Nanobody design against an L7Ae-family ribosomal protein from Pumilibacter

The starting design was a nanobody (VHH) that lay across a helix and the neighbouring strands and C-terminal tail of its target, an L7Ae/L30e/S12e/Gadd45 family ribosomal protein from Pumilibacter. All structures and outcomes here came from computation, not from measurement.

Target sequence: MRRDKAETLIGFAVKAAKTVFGADTLERAKTRYYVIIVCKTASGNTLKKITEIAAQKKTPVIVAENELQYTVGRKNCKVIAITDRQMSEAIMDNLGENYHLINSEVM

Starting nanobody: EVQLVESGGGLVQAGESLRLSCAASGSLEYLLIEGWYRQPPGKQREGVAAIWSDGSAKYAESVKGRFAISKANAKNTVYLQMNSLRPEDTAVYYCKVDLVKGNYWGQGTQVTVSS

Numbering runs sequentially along each chain, without an antibody scheme. In CDR1, Y30 rested against target G44 and L47, L32 against target T51, V61 and I102, and I33 against target N103 and S104. In CDR2, W52 covered target A55, K58 and S104, while D54 formed a salt bridge and S56 a hydrogen bond with target K58. In CDR3, D98 met target I102 and V100 met target V63. Framework Y37 reached target E105. Every substitution below was in the binder, and each candidate was built on and compared with the best design so far.

Candidate 1. L32M/I33T/D54G/D98S changed the CDR1 pair lying against target T51, V61 and I102 to S104, the CDR2 aspartate paired with target K58, and the CDR3 aspartate beside target I102. Interaction with the target was predicted to be strongly disfavoured. The binder could not be placed reliably, so its new contacts were unknown. Losing both nonpolar surface and a salt bridge may have been responsible.

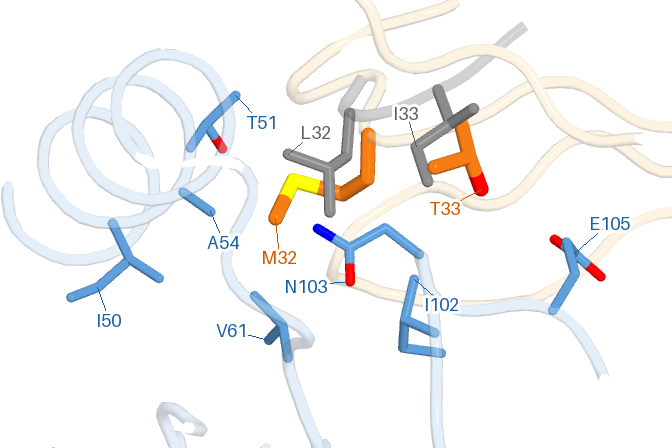
L32M and I33T near target T51, V61, I102 and N103, with old side chains gray, new ones orange and target residues blue. In every panel, a dashed line is a polar contact in that particular model; a bond that most other predictions lack is treated as absent in the text.

Candidate 2. L32M/A50Y/K58R/L99V altered L32 and three residues with only light contacts: CDR2 A50 near target S104 and V106, CDR2 K58 near target V106, and CDR3 L99 near target I102. The modelled bond with the target was far weaker than in the best design so far. M32 kept the leucine's partners, Y50 leaned on target V106, and R58 approached target K58. Like charges or the bulky tyrosine may have hurt, but the contacts did not clearly explain the drop.

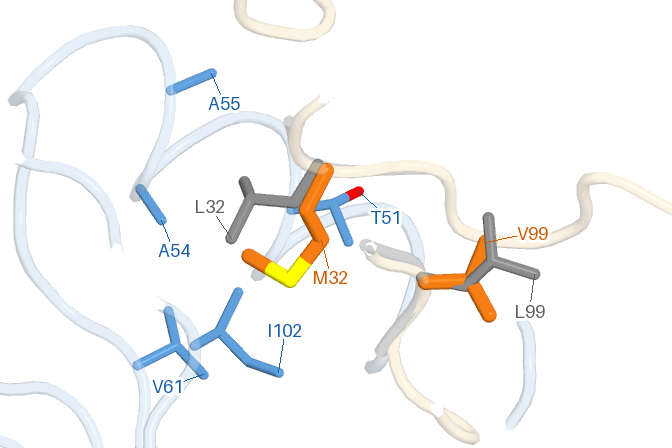
L32M and L99V with target T51, A54, A55, V61 and I102.

Candidate 3. L31N/I33V/A50V/S56T replaced CDR1 L31, which grazed target T51, along with I33 beside target N103 and S104, the small A50, and S56, hydrogen-bonded to target K58. Predicted binding moved sharply downward. N31 had no lasting partner, V33 shifted toward target I102, V50 met target V106, and T56 touched target K58 without the hydrogen bond. Binder Y37 also left target E105. These losses may have added up.

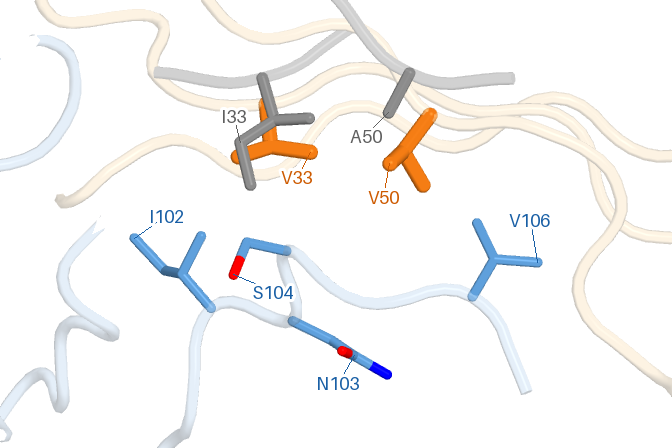
I33V and A50V with target I102, N103, S104 and V106.

Candidate 4. L32E put an acid in place of the leucine between target T51, V61 and I102. The complex was computed to be much less stable, and no dependable pose emerged. Burying a charge in this largely nonpolar patch probably cost too much, since a carboxylate would lose its water without finding a positive partner.

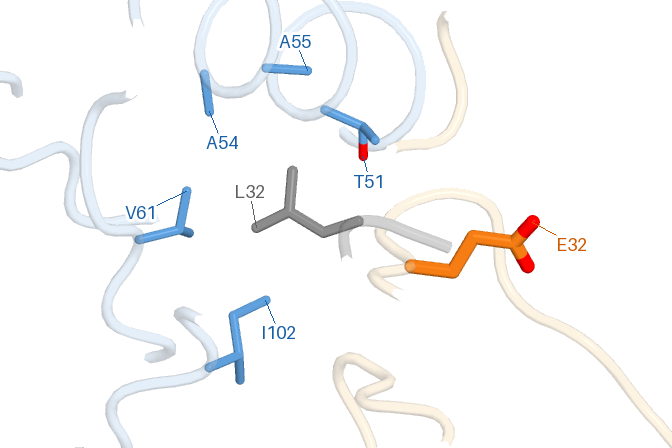
L32E with target T51, A54, A55, V61 and I102.

Candidate 5. L32Y placed an aromatic ring at the same site. The predicted grip on the target loosened greatly. Y32 touched target A54, A55, V61 and I102 and hydrogen-bonded to the backbone of target T59, but left target T51. The long, flat ring probably fitted less well than branched leucine, despite its extra bond.

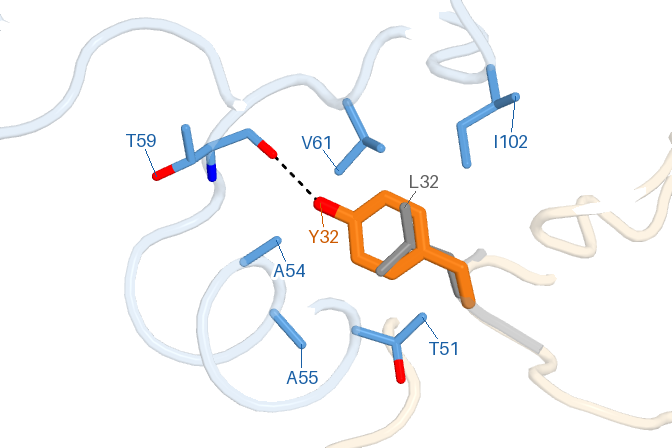
L32Y with target T51, A54, A55, T59, V61 and I102.

Candidate 6. L31V/A50R/S53P/L99Q changed four residues at the fringe of the interface, including CDR2 S53, which brushed target T51 and A55. The target was expected to find this a far looser partner. R50 reached target E105 and M107, bonding to the E105 backbone, and P53 met target A55, while binder I33 lost target N103. The new contacts did not account for the result, though proline may have strained CDR2.

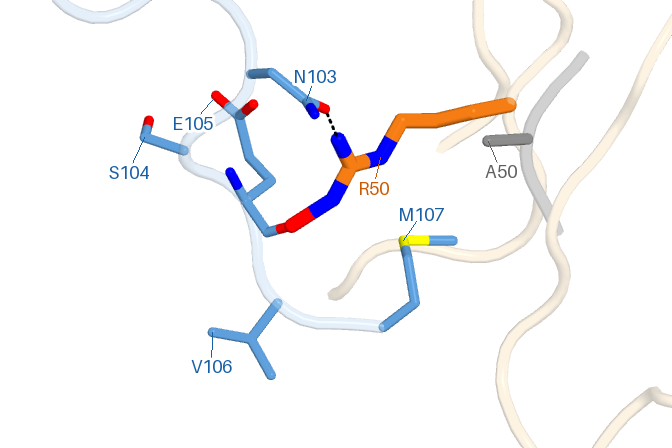
A50R with target N103, S104, E105, V106 and M107.

Candidate 7. V100L lengthened the CDR3 residue touching target V63. Interaction with the target was predicted to be favoured, and this became the best design so far. L100 lay against L47, I50 and T51 on the target helix. Its extra carbon apparently let it reach a nonpolar groove between helix and strand that valine had only bordered.

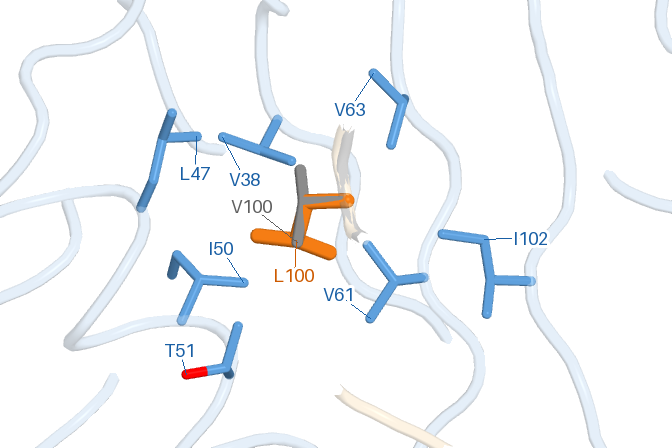
V100L with target L47, I50, T51, V61 and V63.

Candidate 8. N103T changed a CDR3 residue that had no persistent contact with the target. The computed bond was stronger than in the best design so far, and the substitution was kept alongside V100L. T103 made no lasting contact either, but binder Y37 gained a hydrogen bond to the backbone of target S104. The effect was presumably indirect, perhaps through the shape of CDR3.

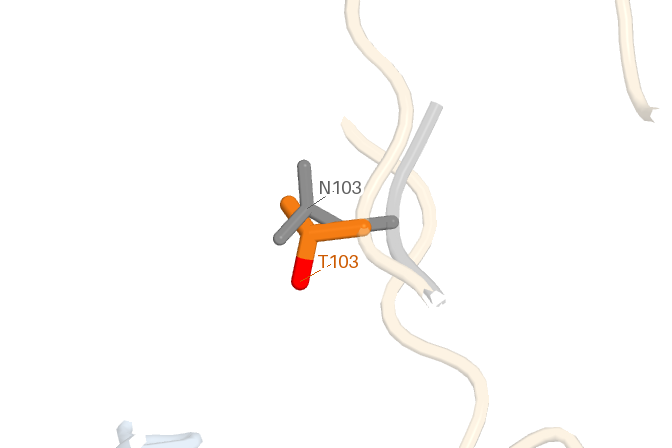
N103T, with no target residue close enough to be drawn.

Candidate 9. L32A/Y59W/D98E/L99Y shortened L32, by then against target T51, A54, A55 and V61. It also enlarged CDR2 Y59, near target V106 and M107, and D98 and L99, both beside target I102. The predicted direction of binding was steeply downward, and the binder's position was uncertain. Alanine probably left the leucine's pocket underfilled, though the larger residues could also have interfered.

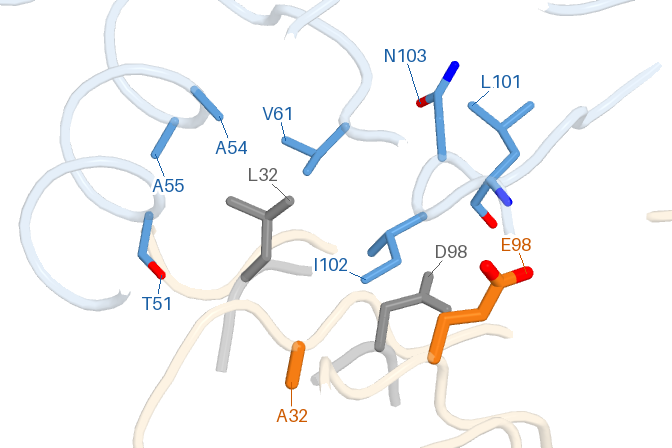
L32A and D98E with target T51, A54, A55, V61 and I102.

Candidate 10. S53R put a long, positive side chain where serine had skimmed target T51 and A55. The modelled complex was less stable. R53 pressed on both residues, and binder K96 gained a salt bridge with target E105, but binder I33 and Y37 lost their hold on target S104. Making room for arginine may have nudged the binder out of its earlier fit.

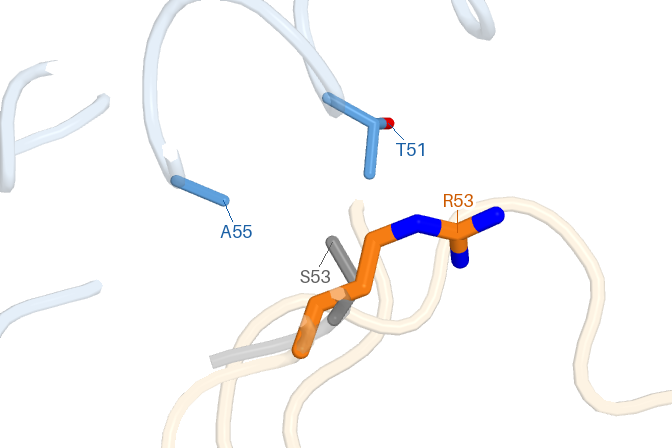
S53R with target T51 and A55.

Candidate 11. L99W enlarged a CDR3 residue that only brushed target I102. The grip was predicted to loosen considerably. W99 gained nothing, while binder I33 and Y37 let go of target S104 and binder L100 lost target T51. The bulky ring probably disturbed the loop that positioned L100.

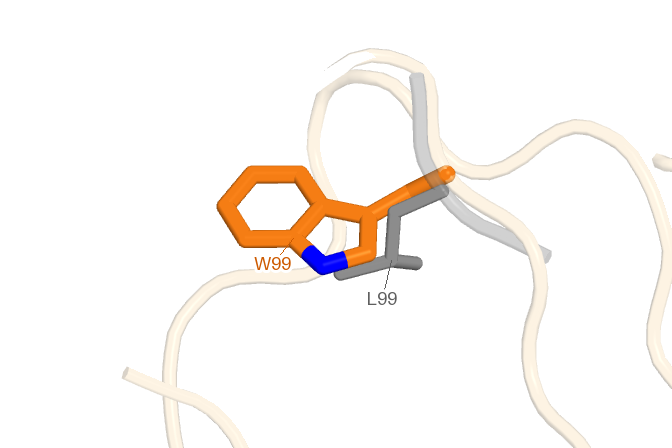
L99W, with no target residue close enough to be drawn.

Candidate 12. I33L/D54N/K58E/K101L changed I33 at target S104, D54 at target A55, binder K58, by then hydrogen-bonded to the backbone of target V106, and CDR3 K101, loosely near target K40 and L47. The target was expected to find this a tighter partner, and all four substitutions were carried forward. L33 touched target N103 and S104, N54 bonded to the backbone of target A55, E58 bonded to target S104, and L101 settled against target K40 and L47. Binder Y37 moved its hydrogen bond to target E105. Removing positive charge near target lysines and adding nonpolar contact may both have helped, but no substitution could be credited alone.

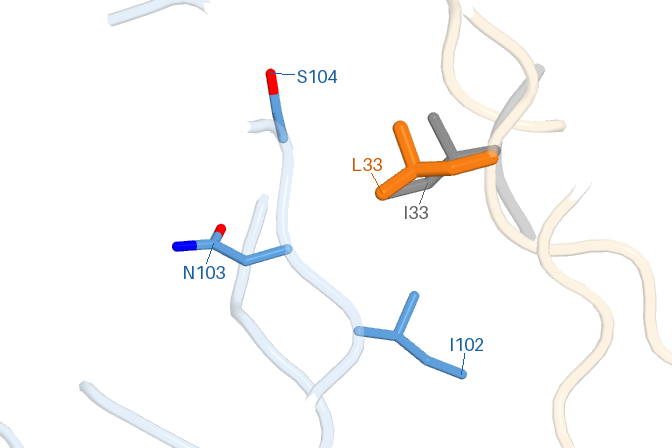
I33L with target I102, N103 and S104.

Candidate 13. Y30N/E58R/Y59G/L101H replaced Y30, against target G44, L47 and K48, and E58, bonded to target S104, as well as the peripheral Y59 and the newly added L101. Modelled interaction with the target was heavily disfavoured. The pose shifted, and binder L32 lost target T51, A54 and A55. N30 kept only target L47 and H101 only target K40, while R58 paired with target E105 but sat close to target K58. Reduced helix coverage and charge repulsion were both plausible causes.

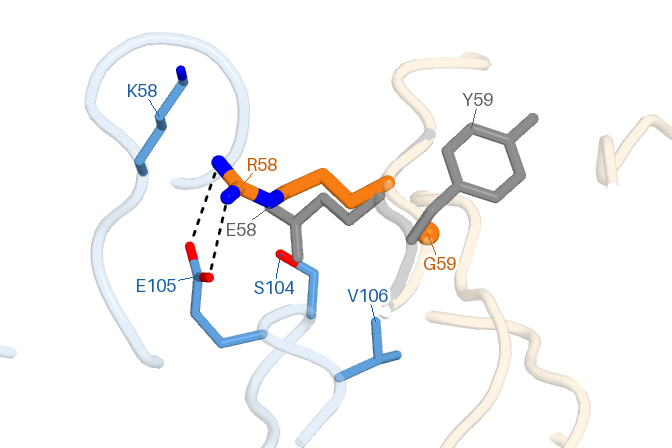
E58R and Y59G with target K58, S104, E105 and V106, the old binder laid onto the new pose.

Candidate 14. Y59S removed the CDR2 ring that grazed target V106. The predicted bond was about as strong as in the best design so far, and the substitution was not kept. S59 stayed in light contact with target V106, and binder E61 gained a backbone hydrogen bond with target M107. The ring apparently contributed little.

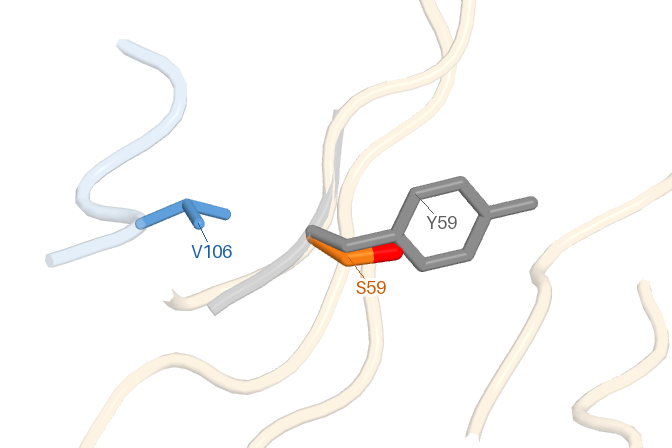
Y59S with target V106.

Candidate 15. L33G removed the side chain lying against target N103 and S104. Computed binding went downward. G33 only skimmed target S104, binder L32 lost target T51 and V61, and binder Y30 lost target G44, although binder W52 and E58 gained contacts along the target's tail. Leucine probably both covered that tail and steadied CDR1.

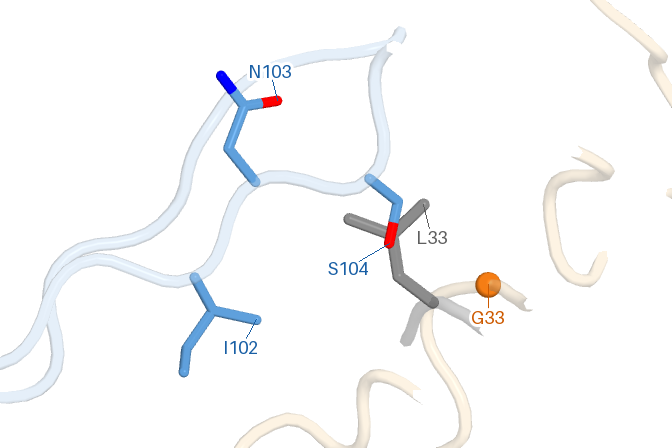
L33G with target I102, N103 and S104.

Candidate 16. Y30H/L32F/W52G/Y59N changed Y30 and L32 along the target helix, W52 over target A54, A55, K58 and S104, and Y59 near target V106. The complex was predicted to be far less stable. The binder took a different pose, with H30 at target T51 and I102, F32 at target V63, H100 and I102, and neither G52 nor N59 in lasting contact. Altering several broad contacts together probably undid the original fit.

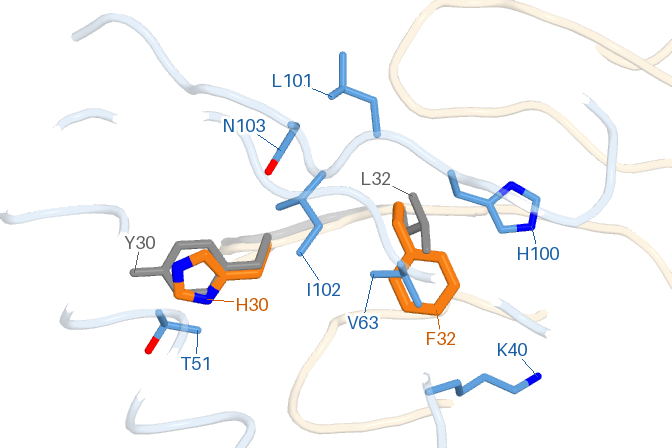
L32F and Y30H with target T51, V63, H100 and I102, the old binder laid onto the new pose.

Candidate 17. L100Q put a polar amide in place of the leucine against target L47, I50, T51 and V61. The modelled grip loosened. Q100 hydrogen-bonded to target T51 and the backbone of target L47 but no longer reached target V61, and binder L32 lost target A54 and A55. The new bonds probably did not repay the cost of burying a polar group in this groove.

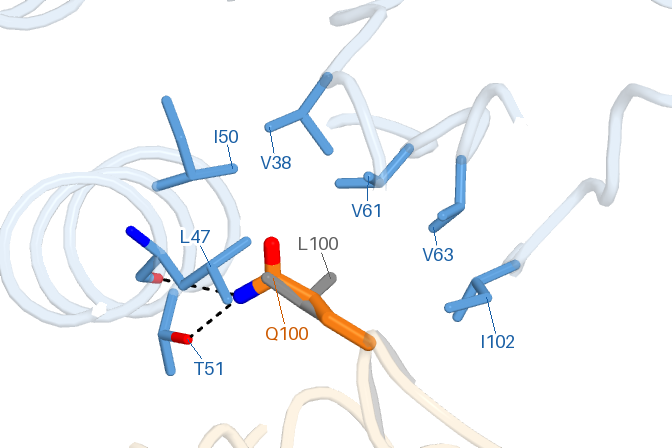
L100Q with target L47, I50, T51 and V61.

The best design overall was candidate 12, which carried I33L/D54N/K58E/V100L/K101L/N103T. It was predicted to bind far better than the start, with a confidently modelled interface.

Final nanobody: EVQLVESGGGLVQAGESLRLSCAASGSLEYLLLEGWYRQPPGKQREGVAAIWSNGSAEYAESVKGRFAISKANAKNTVYLQMNSLRPEDTAVYYCKVDLLLGTYWGQGTQVTVSS

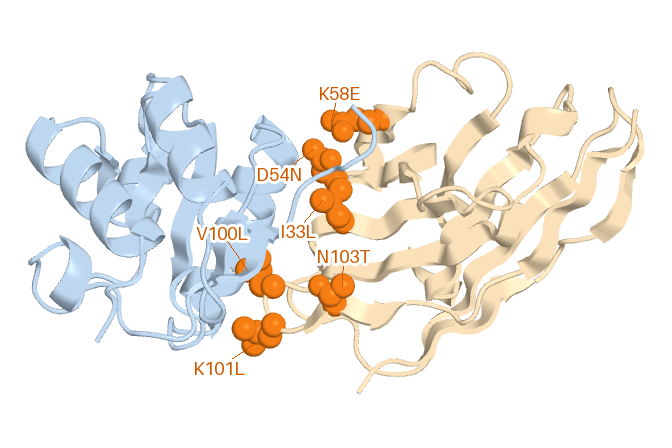
The whole final complex, with the target pale blue, the binder pale orange and side chains that differ from the start as orange spheres.

The predictions favoured leucine at binder positions 32 and 100, filling the largely nonpolar surface formed by target L47, I50, T51, A54, A55, V61 and I102. Glutamate or tyrosine at 32 and glutamine at 100 fared worse, even where they added hydrogen bonds. Binder position 33 needed a side chain against target N103 and S104, and threonine was preferred to asparagine at binder position 103, away from the interface.

Around this core, the favoured design had aromatic Y30 and W52 and aliphatic L101 on the target helix and nearby loops, with D98 against target I102. Polar Y37, N54, S56 and E58 bonded to target E105, A55, K58 and S104 respectively, though none of these surrounding residues was tested alone. Position 59 tolerated a small side chain. The predictions argued against arginine at 53, tryptophan at 99 and, more tentatively, positive charge near target K40 and K58.